Client: The target is a glutathione transferase from Culicidae, the mosquitoes: MPAPTLYYFPMSPPARAVLLLMKELELPMNLKEVNPLAGETRTEEFMRMNPEHTIPTLDDNGFYLGESRAILSYLIDAYRPGHTLYPNIPKEKALINRVLHHDLGSFYPKFFGTIGALFSGAATEISDEMKTTTQKALTDLEHYLTRNDYFAGENLTIADLSLVPTIASAVHCGLDLTNYPRLNAWYESCRVLKGFEDDQEAARQVGEYLRSKFPTGLEALN

The starting design is a 64-residue minibinder: MFNFEGMSPELREALKELLDMKEEHKGTSVEELIEEFERVLLENGRLTAETIRNYIEFIEIFFL

This is the structural model for those sequences.
């Protein structure tokens, strides 16, 4: 069977989560960069695979799949079944899935949905409401780490892979994790990931892009 | 996706209109959509094309 293909954009945190998994598993994959800013996710060919025109999109020999957090679990179950990043143990899967749902449904939209106003130029400073919302989102993440070194337990899982590029993008845009000591320790522990340094370079590019729109970045959240 | 907390009502309405236009213009870049919408923005005067471009780019990178 041919290797699966991943359609991705280098600055996209959800796409970067799948790249982290690919590197950690040493999984052979074809990588196809698409630029959503140039309309490349809205071609007839792309939308035939994914009518929501989202990144990342996986093509596994005619099985098309969007949603990075679904792609993460699928790639393990299909290519490395039972791997410790997503073990085939119901209670452990439940805890991993809970984090993936919190990331998708709460943290990511709350954090990135709020800061979008700064980087558009619609806001000239971080308001008290924006600060409260984003700091609450970070505190809620910190709570997951109260009893565990990683988000879903004692070991790295795809739950952590989903959050590393998100947090790395914020850090490289000026967020100081020392105000969140468990999250800071977690971030340092994730440096063992094979793709961590490559992701830091992508996060640096995200930070440069965001600061070109709002030069102080996220420093006011500190 | 249209429900960013903290977004002004004026910006939310403008982004809804632009996203609806993107749905109808397959293969169209963000730049092309902003150019098509620019006339309406100039008549309104409340939002700049640059602000809308930056929001659309943010959404494309982080949410799409």
């Amino acid at each position: 069977m041919p290797a699966p293909t991943l359609y991705y954009f280098p600055m996209s945190p959800p796409a970067r989560a799948v790249l982290l998994l690919m590197k950690e598993l040493e999984l052979p994959m074809n990588l196809k960069e698409v630029n959503p800013l140039a309309g490349e996710t809205r071609t007839e060919e792309f939308m035939r695979m994914n009518p929501e025109h989202t990144i990342p999109t996986l093509d596994d020999n005619g099985f098309y799949l969007g949603e990075s957090r679904a792609i993460l679990s699928y790639l393990i179950d299909a290519y490395r079944p039972g791997h410790t990043l997503y073990p085939n143990i119901p209670k452990e899967k439940a805890l991993i899935n809970r984090v993936l749902h919190h990331d998708l449904g709460s943290f990511y939209p709350k954090f990135f949905g709020t800061i979008g106003a700064l980087f558009s130029g619609a806001a000239t400073e971080i308001s008290d409401e924006m600060k409260t919302t984003t700091q609450k989102a970070l505190t809620d993440l910190e709570h997951y780490l109260t009893r565990n070194d990683y988000f879903a337990g004692e070991n790295l899982t795809i739950a952590d892979l989903s959050l590393v590029p998100t947090i790395a993008s914020a850090v490289h845009c000026g967020l100081d994790l020392t105000n969140y000591p468990r999250l800071n320790a977690w971030y340092e522990s994730c440096r063992v990931l094979k793709g961590f340094e490559d992701d830091q370079e992508a996060a640096r590019q995200v930070g440069e892009y965001l600061r070109s729109k709002f030069p102080t970045g996220l420093e006011a959240l500190n | 996706m249209f429900n960013f907390e903290g977004m002004s009502p004026e910006l939310r309405e403008a982004l809804k209109e632009l996203l609806d236009m993107k749905e109808e213009h397959k293969g169209t870049s963000v730049e092309e959509l902003i150019e098509e919408f620019e006339r309406v923005l100039l008549e309104n005067g409340r939002l700049t094309a640059e602000t809308i471009r930056n929001y659309i780019e943010f959404i494309e990178i982080f949410f799409l």

What is the site like?

Consultant: It is largely nonpolar, lined by the target's Y108, F112, I115, F119, V206 and L210, with M11 and L37 on loops and positive charges at R42 and K213. The binder meets it mainly through helix 3. Every structure and binding outcome here is predicted, and none is measured. Each trial is compared with the parent, the best design so far.

Client: What happens with F4L/F62P?

Consultant: Predicted binding is reduced, and no reliable pose emerges. Binder F4 only grazes the target, but F62 nestles against target P13, F112, V206 and L210. Proline would remove that ring and strain the helix, making it the likelier cause.

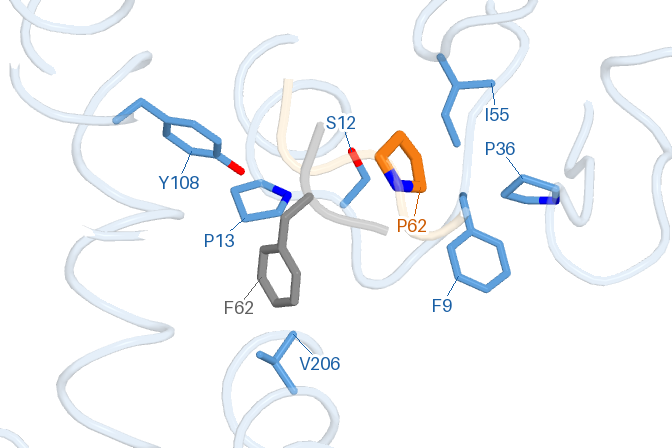
F62P near target P13, Y108 and V206, with the old side chain gray, the new one orange and target residues blue. In every panel, a dashed line is a polar contact in that particular model; only those that persist from model to model count as bonds in the text.

Client: And F58S/I61L?

Consultant: It scores below the parent, with its placement uncertain. Binder F58 covers target F112, I115, G116, F119 and L210, a greasy patch that small, polar serine probably cannot fill. Leucine also reshapes the side chain touching target M11, L37 and Y209.

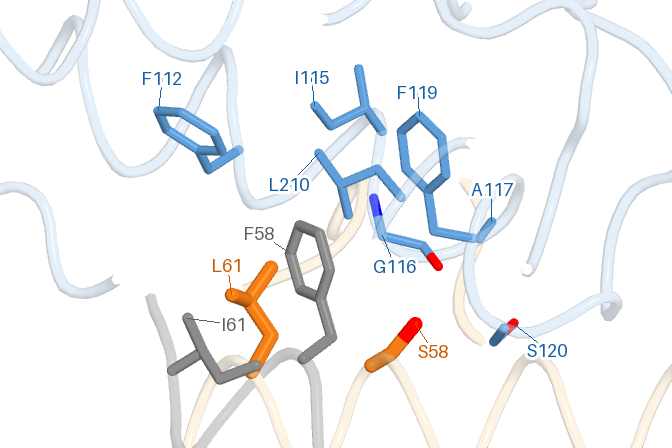
F58S/I61L laid onto the earlier pose, with target F112, I115, F119 and L210.

Client: How about Y55R/F63R?

Consultant: The pair is expected to hurt, and yields no trustworthy pose. Binder Y55 rests on target S120, and F63 on Y108, P109, F112 and G113. Arginine plausibly suits these uncharged surfaces less than a ring does.

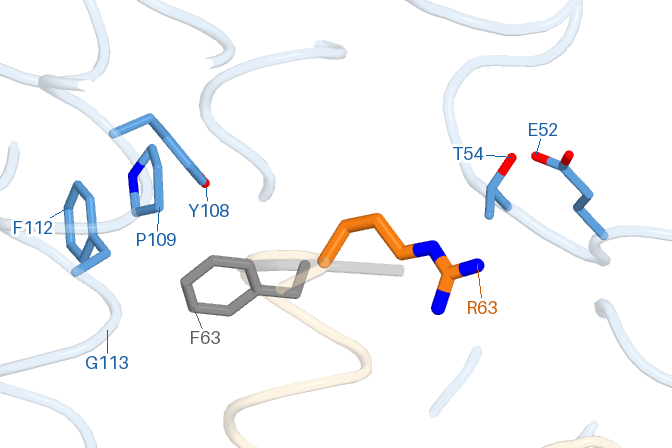
F63R beside target Y108, P109, F112 and G113.

Client: What does E60K/L64A do?

Consultant: It is computed to be unfavorable, with no settled pose. Binder E60 forms a salt bridge with target R42, which lysine would likely repel. Alanine also trims the side chain that L64 lays against target H53.

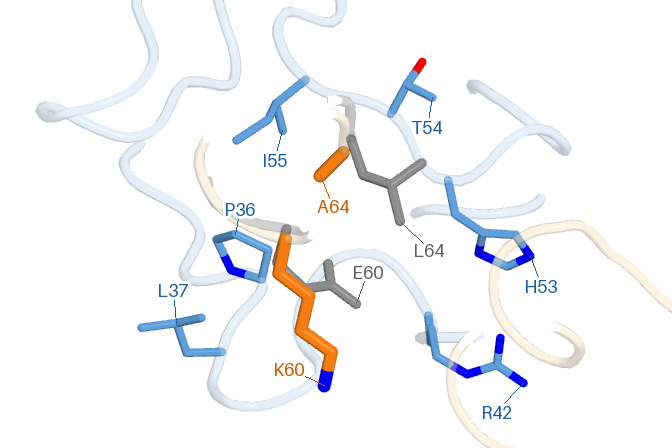
E60K/L64A near target L37, R42, H53 and I55.

Client: What about T28D/I61V?

Consultant: Predicted binding is essentially unchanged, so the parent stays. Binder position 28 skims target G39 and R42 either way. The shorter valine keeps target M11 and L37 but loses Y209, a contact that seems dispensable here.

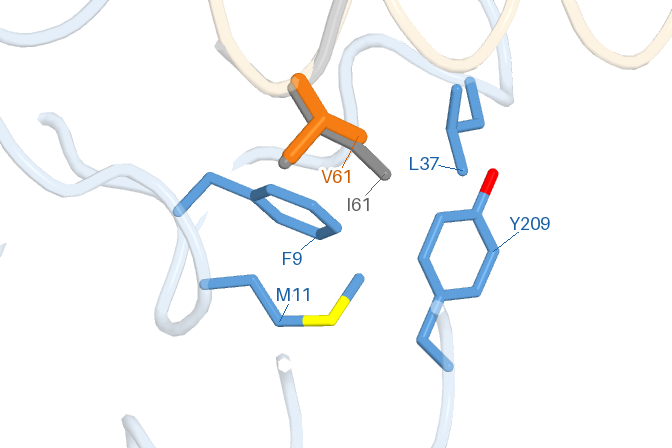
I61V among target F9, M11, L37 and Y209.

Client: And G27S/F62E?

Consultant: This scores below the parent and cannot be placed with confidence. Glutamate would push a charge into the nonpolar pocket that binder F62 fills. Serine might also disturb the loop where G27 makes a backbone hydrogen bond to target R42.

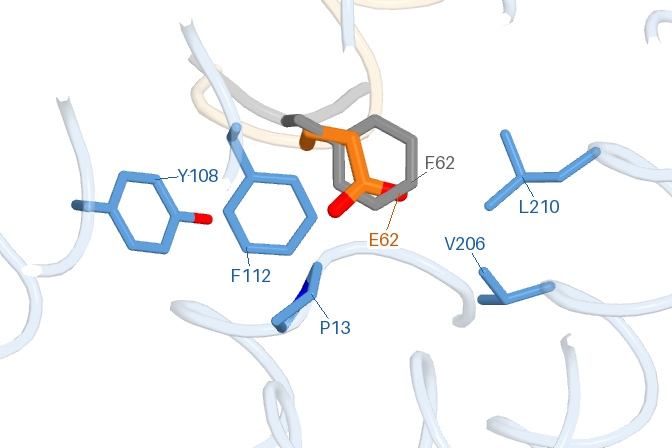
F62E with target P13, Y108, F112, V206 and L210.

Client: How does E60K/F63V fare?

Consultant: Predicted binding is reduced, and the pose is in doubt. Lysine again faces target R42, while valine offers target Y108 and F112 less surface than binder F63 does. Either could be responsible.

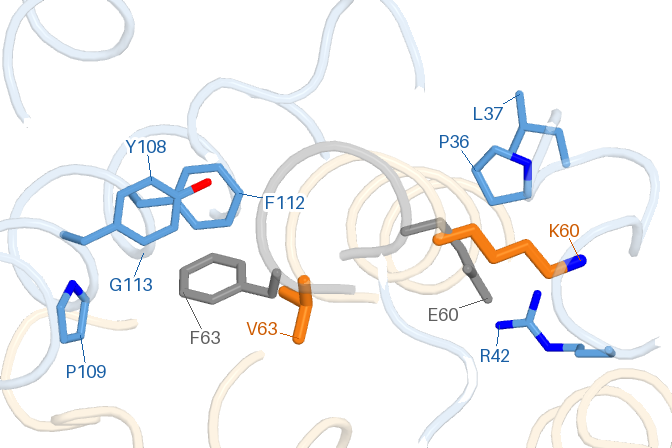
E60K/F63V with target L37, R42, Y108 and F112.

Client: What of E57A/I61M?

Consultant: It is expected to hurt, leaving no dependable pose. Binder E57 hydrogen-bonds to target Y209 and pairs with K213, and alanine can do neither. Flexible methionine may also fit less snugly against target M11 and L37 than isoleucine.

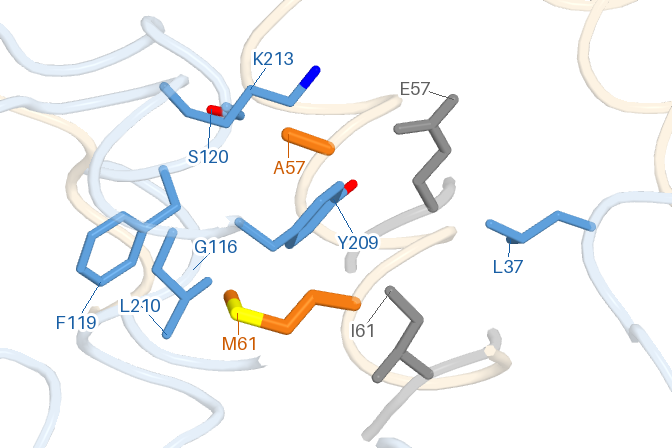
E57A/I61M laid onto the earlier pose, with target L37, Y209 and K213.

Client: And F4Q/N54W?

Consultant: The combination is computed to be unfavorable, with no clear placement. Binder N54 hydrogen-bonds to target K213 and the backbone of S120. Bulky tryptophan probably cannot reproduce that arrangement, though losing the F4 ring could affect the binder's own fold.

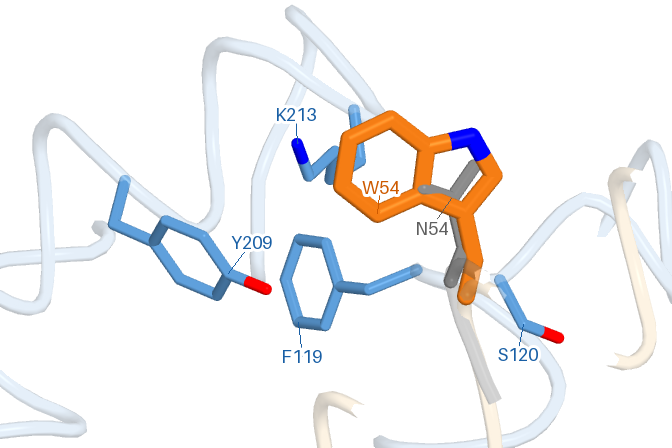
N54W near target F119, S120, Y209 and K213.

Client: What comes of T28V/F62R?

Consultant: It scores below the parent, again without a reliable pose. Binder T28 is peripheral, whereas arginine at 62 would bring a charge against target F112, V206 and L210. Together with the proline and glutamate variants, this suggests the pocket wants a large nonpolar group.

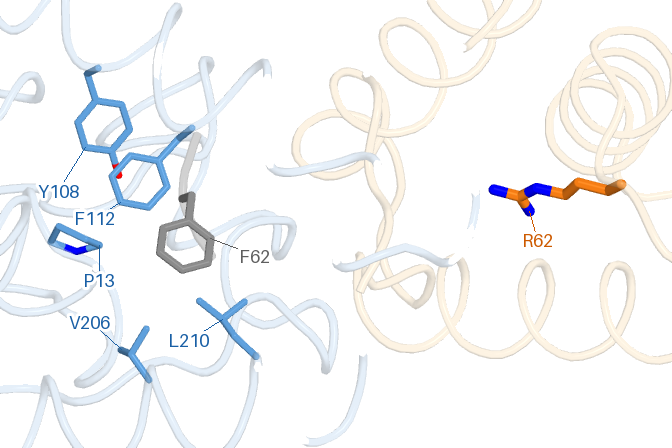
F62R laid onto the earlier pose, with target P13, F112, V206 and L210.

Client: How about E50K/F58Y?

Consultant: Predicted binding is improved, and this becomes the parent. Binder Y58 keeps a ring against target F112, G116, F119 and L210 and adds a hydrogen bond to the F112 backbone. Position 50 goes from brushing target S120 to no lasting contact. Tyrosine's hydroxyl is a plausible explanation, though the changes come together.

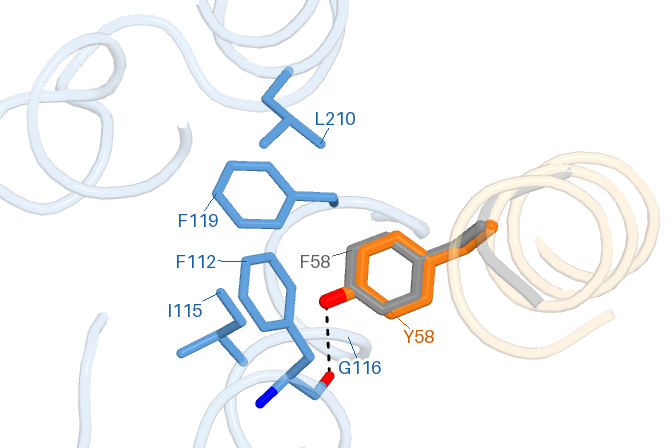
F58Y with target F112, I115, G116, F119 and L210.

Client: What does I61V/F63Y do?

Consultant: It scores far below the new parent, with an uncertain pose. Valine at binder 61 appears tolerated in the earlier trial, so suspicion falls on 63, where a hydroxyl may find no room or partner around target P109 and G113. The parent differs now, so that remains an inference.

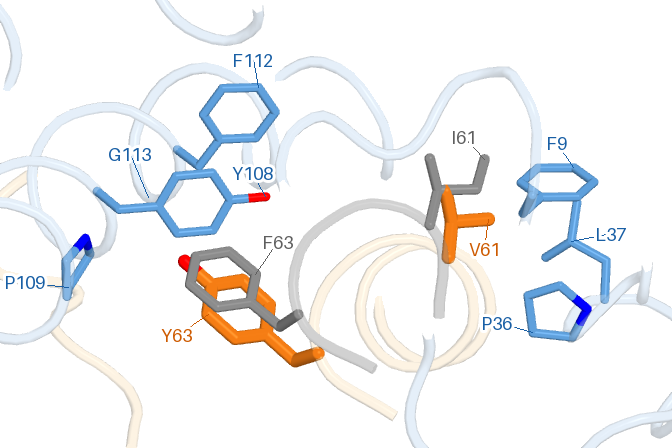
I61V/F63Y with target L37, Y108, P109, F112 and G113.

Client: And G27L/L64K?

Consultant: Predicted binding is sharply reduced, and no convincing pose appears. In this parent, binder G27 has no regular target contact, and L64 only hydrogen-bonds backbone to backbone with target I55. Those contacts don't explain the drop, though the loop may need glycine's flexibility.

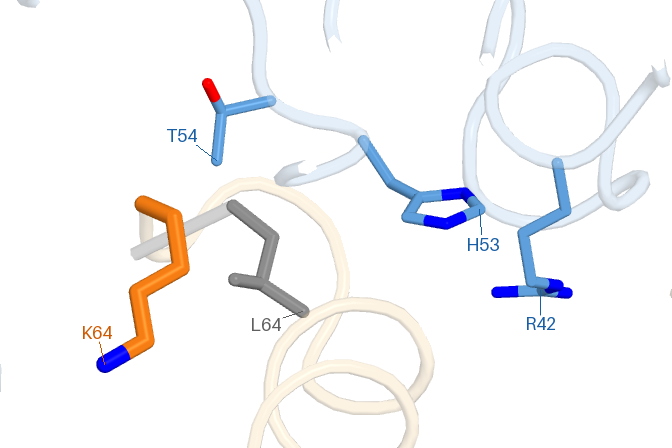
L64K near target R42, H53 and T54.

Client: What happens with K50E/T51V?

Consultant: It scores far above the parent and replaces it. Binder 50 returns to glutamate, still without lasting target contact. T51 touches only target A122, whereas V51 lies against S120, G121 and A122, perhaps because swapping a hydroxyl for a methyl suits those small residues. The pose also shifts: binder E24 gains a salt bridge to target R42 and a hydrogen bond to H53, binder L33 reaches target G113, and binder Y55 leaves target A117. Neither change can take sole credit.

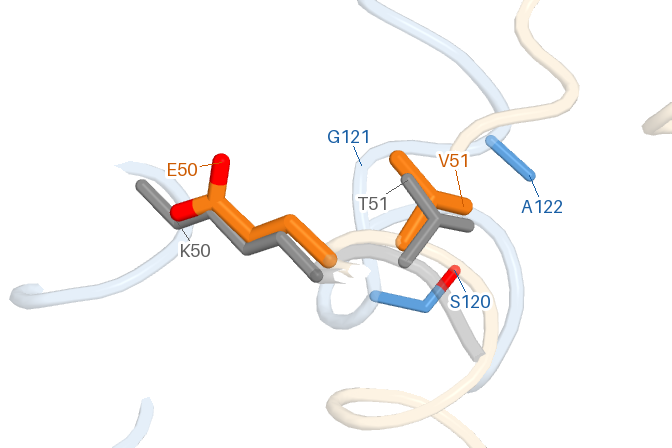
K50E/T51V with target S120, G121 and A122.

Client: And F63M/L64A?

Consultant: This is expected to hurt badly. Binder M63 keeps target Y108, F112 and G113 but loses P109, and A64 only grazes target T54 and I55, without the backbone hydrogen bond. Binder R39 also loses target E129, and binder V40 loses target A122 and M130. The tail may help seat the whole binder.

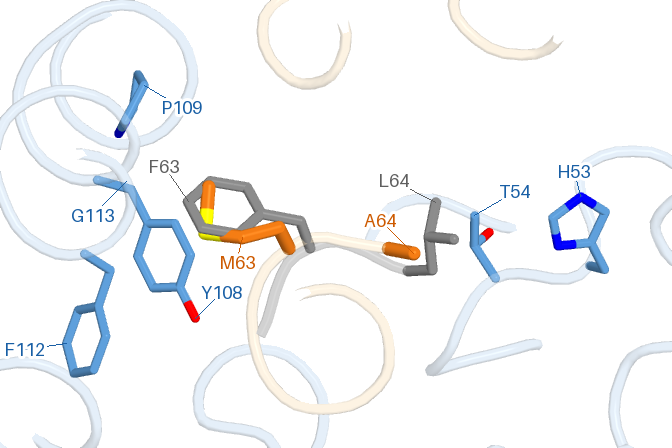
F63M/L64A with target H53, T54, Y108, P109 and F112.

Client: What about Y58I/L64Q?

Consultant: It is computed to be strongly unfavorable, and its placement is unreliable. Isoleucine lacks both the ring and the hydroxyl that binder Y58 offers target F112, so being nonpolar may not suffice. Glutamine could also unsettle the binder's tail at target I55.

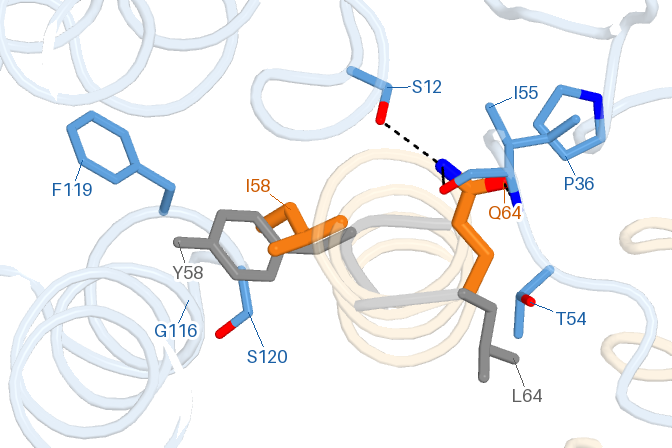
Y58I/L64Q with target T54, I55, G116 and F119.

Client: How does E24S/R39H fare?

Consultant: Predicted binding is about the same, and the parent stays. Binder 24 loses its links to target R42 and H53, binder 39 its salt bridge to E129, and binder V40 its contact with M130. A like-charge approach between binder E36 and target E129 disappears too. These salt bridges may add little, or the relief may offset their loss.

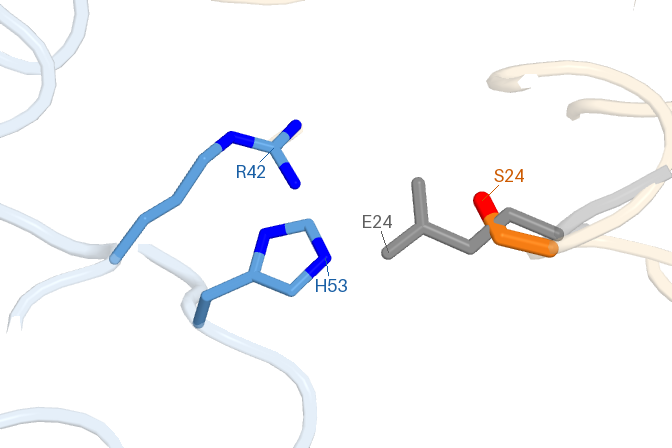
E24S beside target R42 and H53.

Client: Which design is best overall?

Consultant: The one carrying T51V/F58Y, which scores far above the start and has a confidently predicted interface: MFNFEGMSPELREALKELLDMKEEHKGTSVEELIEEFERVLLENGRLTAEVIRNYIEYIEIFFL

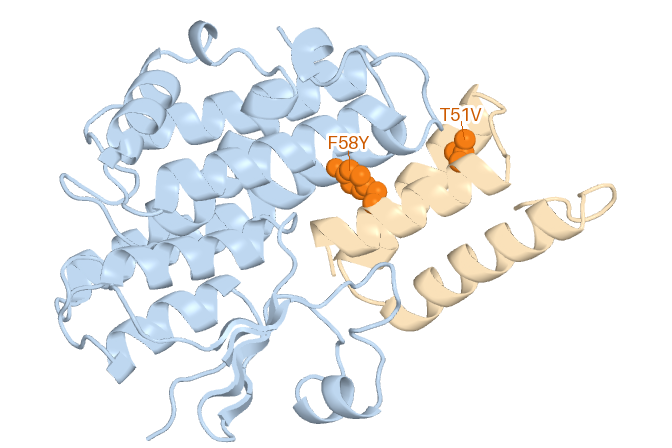
The final complex, with the target pale blue, the binder pale orange and side chains that differ from the start as orange spheres.

Client: So what does this target want from a binder?

Consultant: The predictions favor an aromatic cluster on binder helix 3, around target F112: tyrosine at 58 to pack and hydrogen-bond, and phenylalanine at 62 and 63. Beside it they favor valine at 51 against target S120 to A122, and a branched nonpolar residue at 61 against target M11 and L37.

At the rim, they favor keeping binder N54 and E57 near target K213, E60 opposite target R42, and L64 by target I55. The salt bridges from binder 24 and 39 look optional.

They disfavor charge or proline within the aromatic cluster, losing a ring there, tyrosine at 63, lysine at 60 and a bulky ring at 54. Since every trial pairs two changes, each single-position preference is an inference.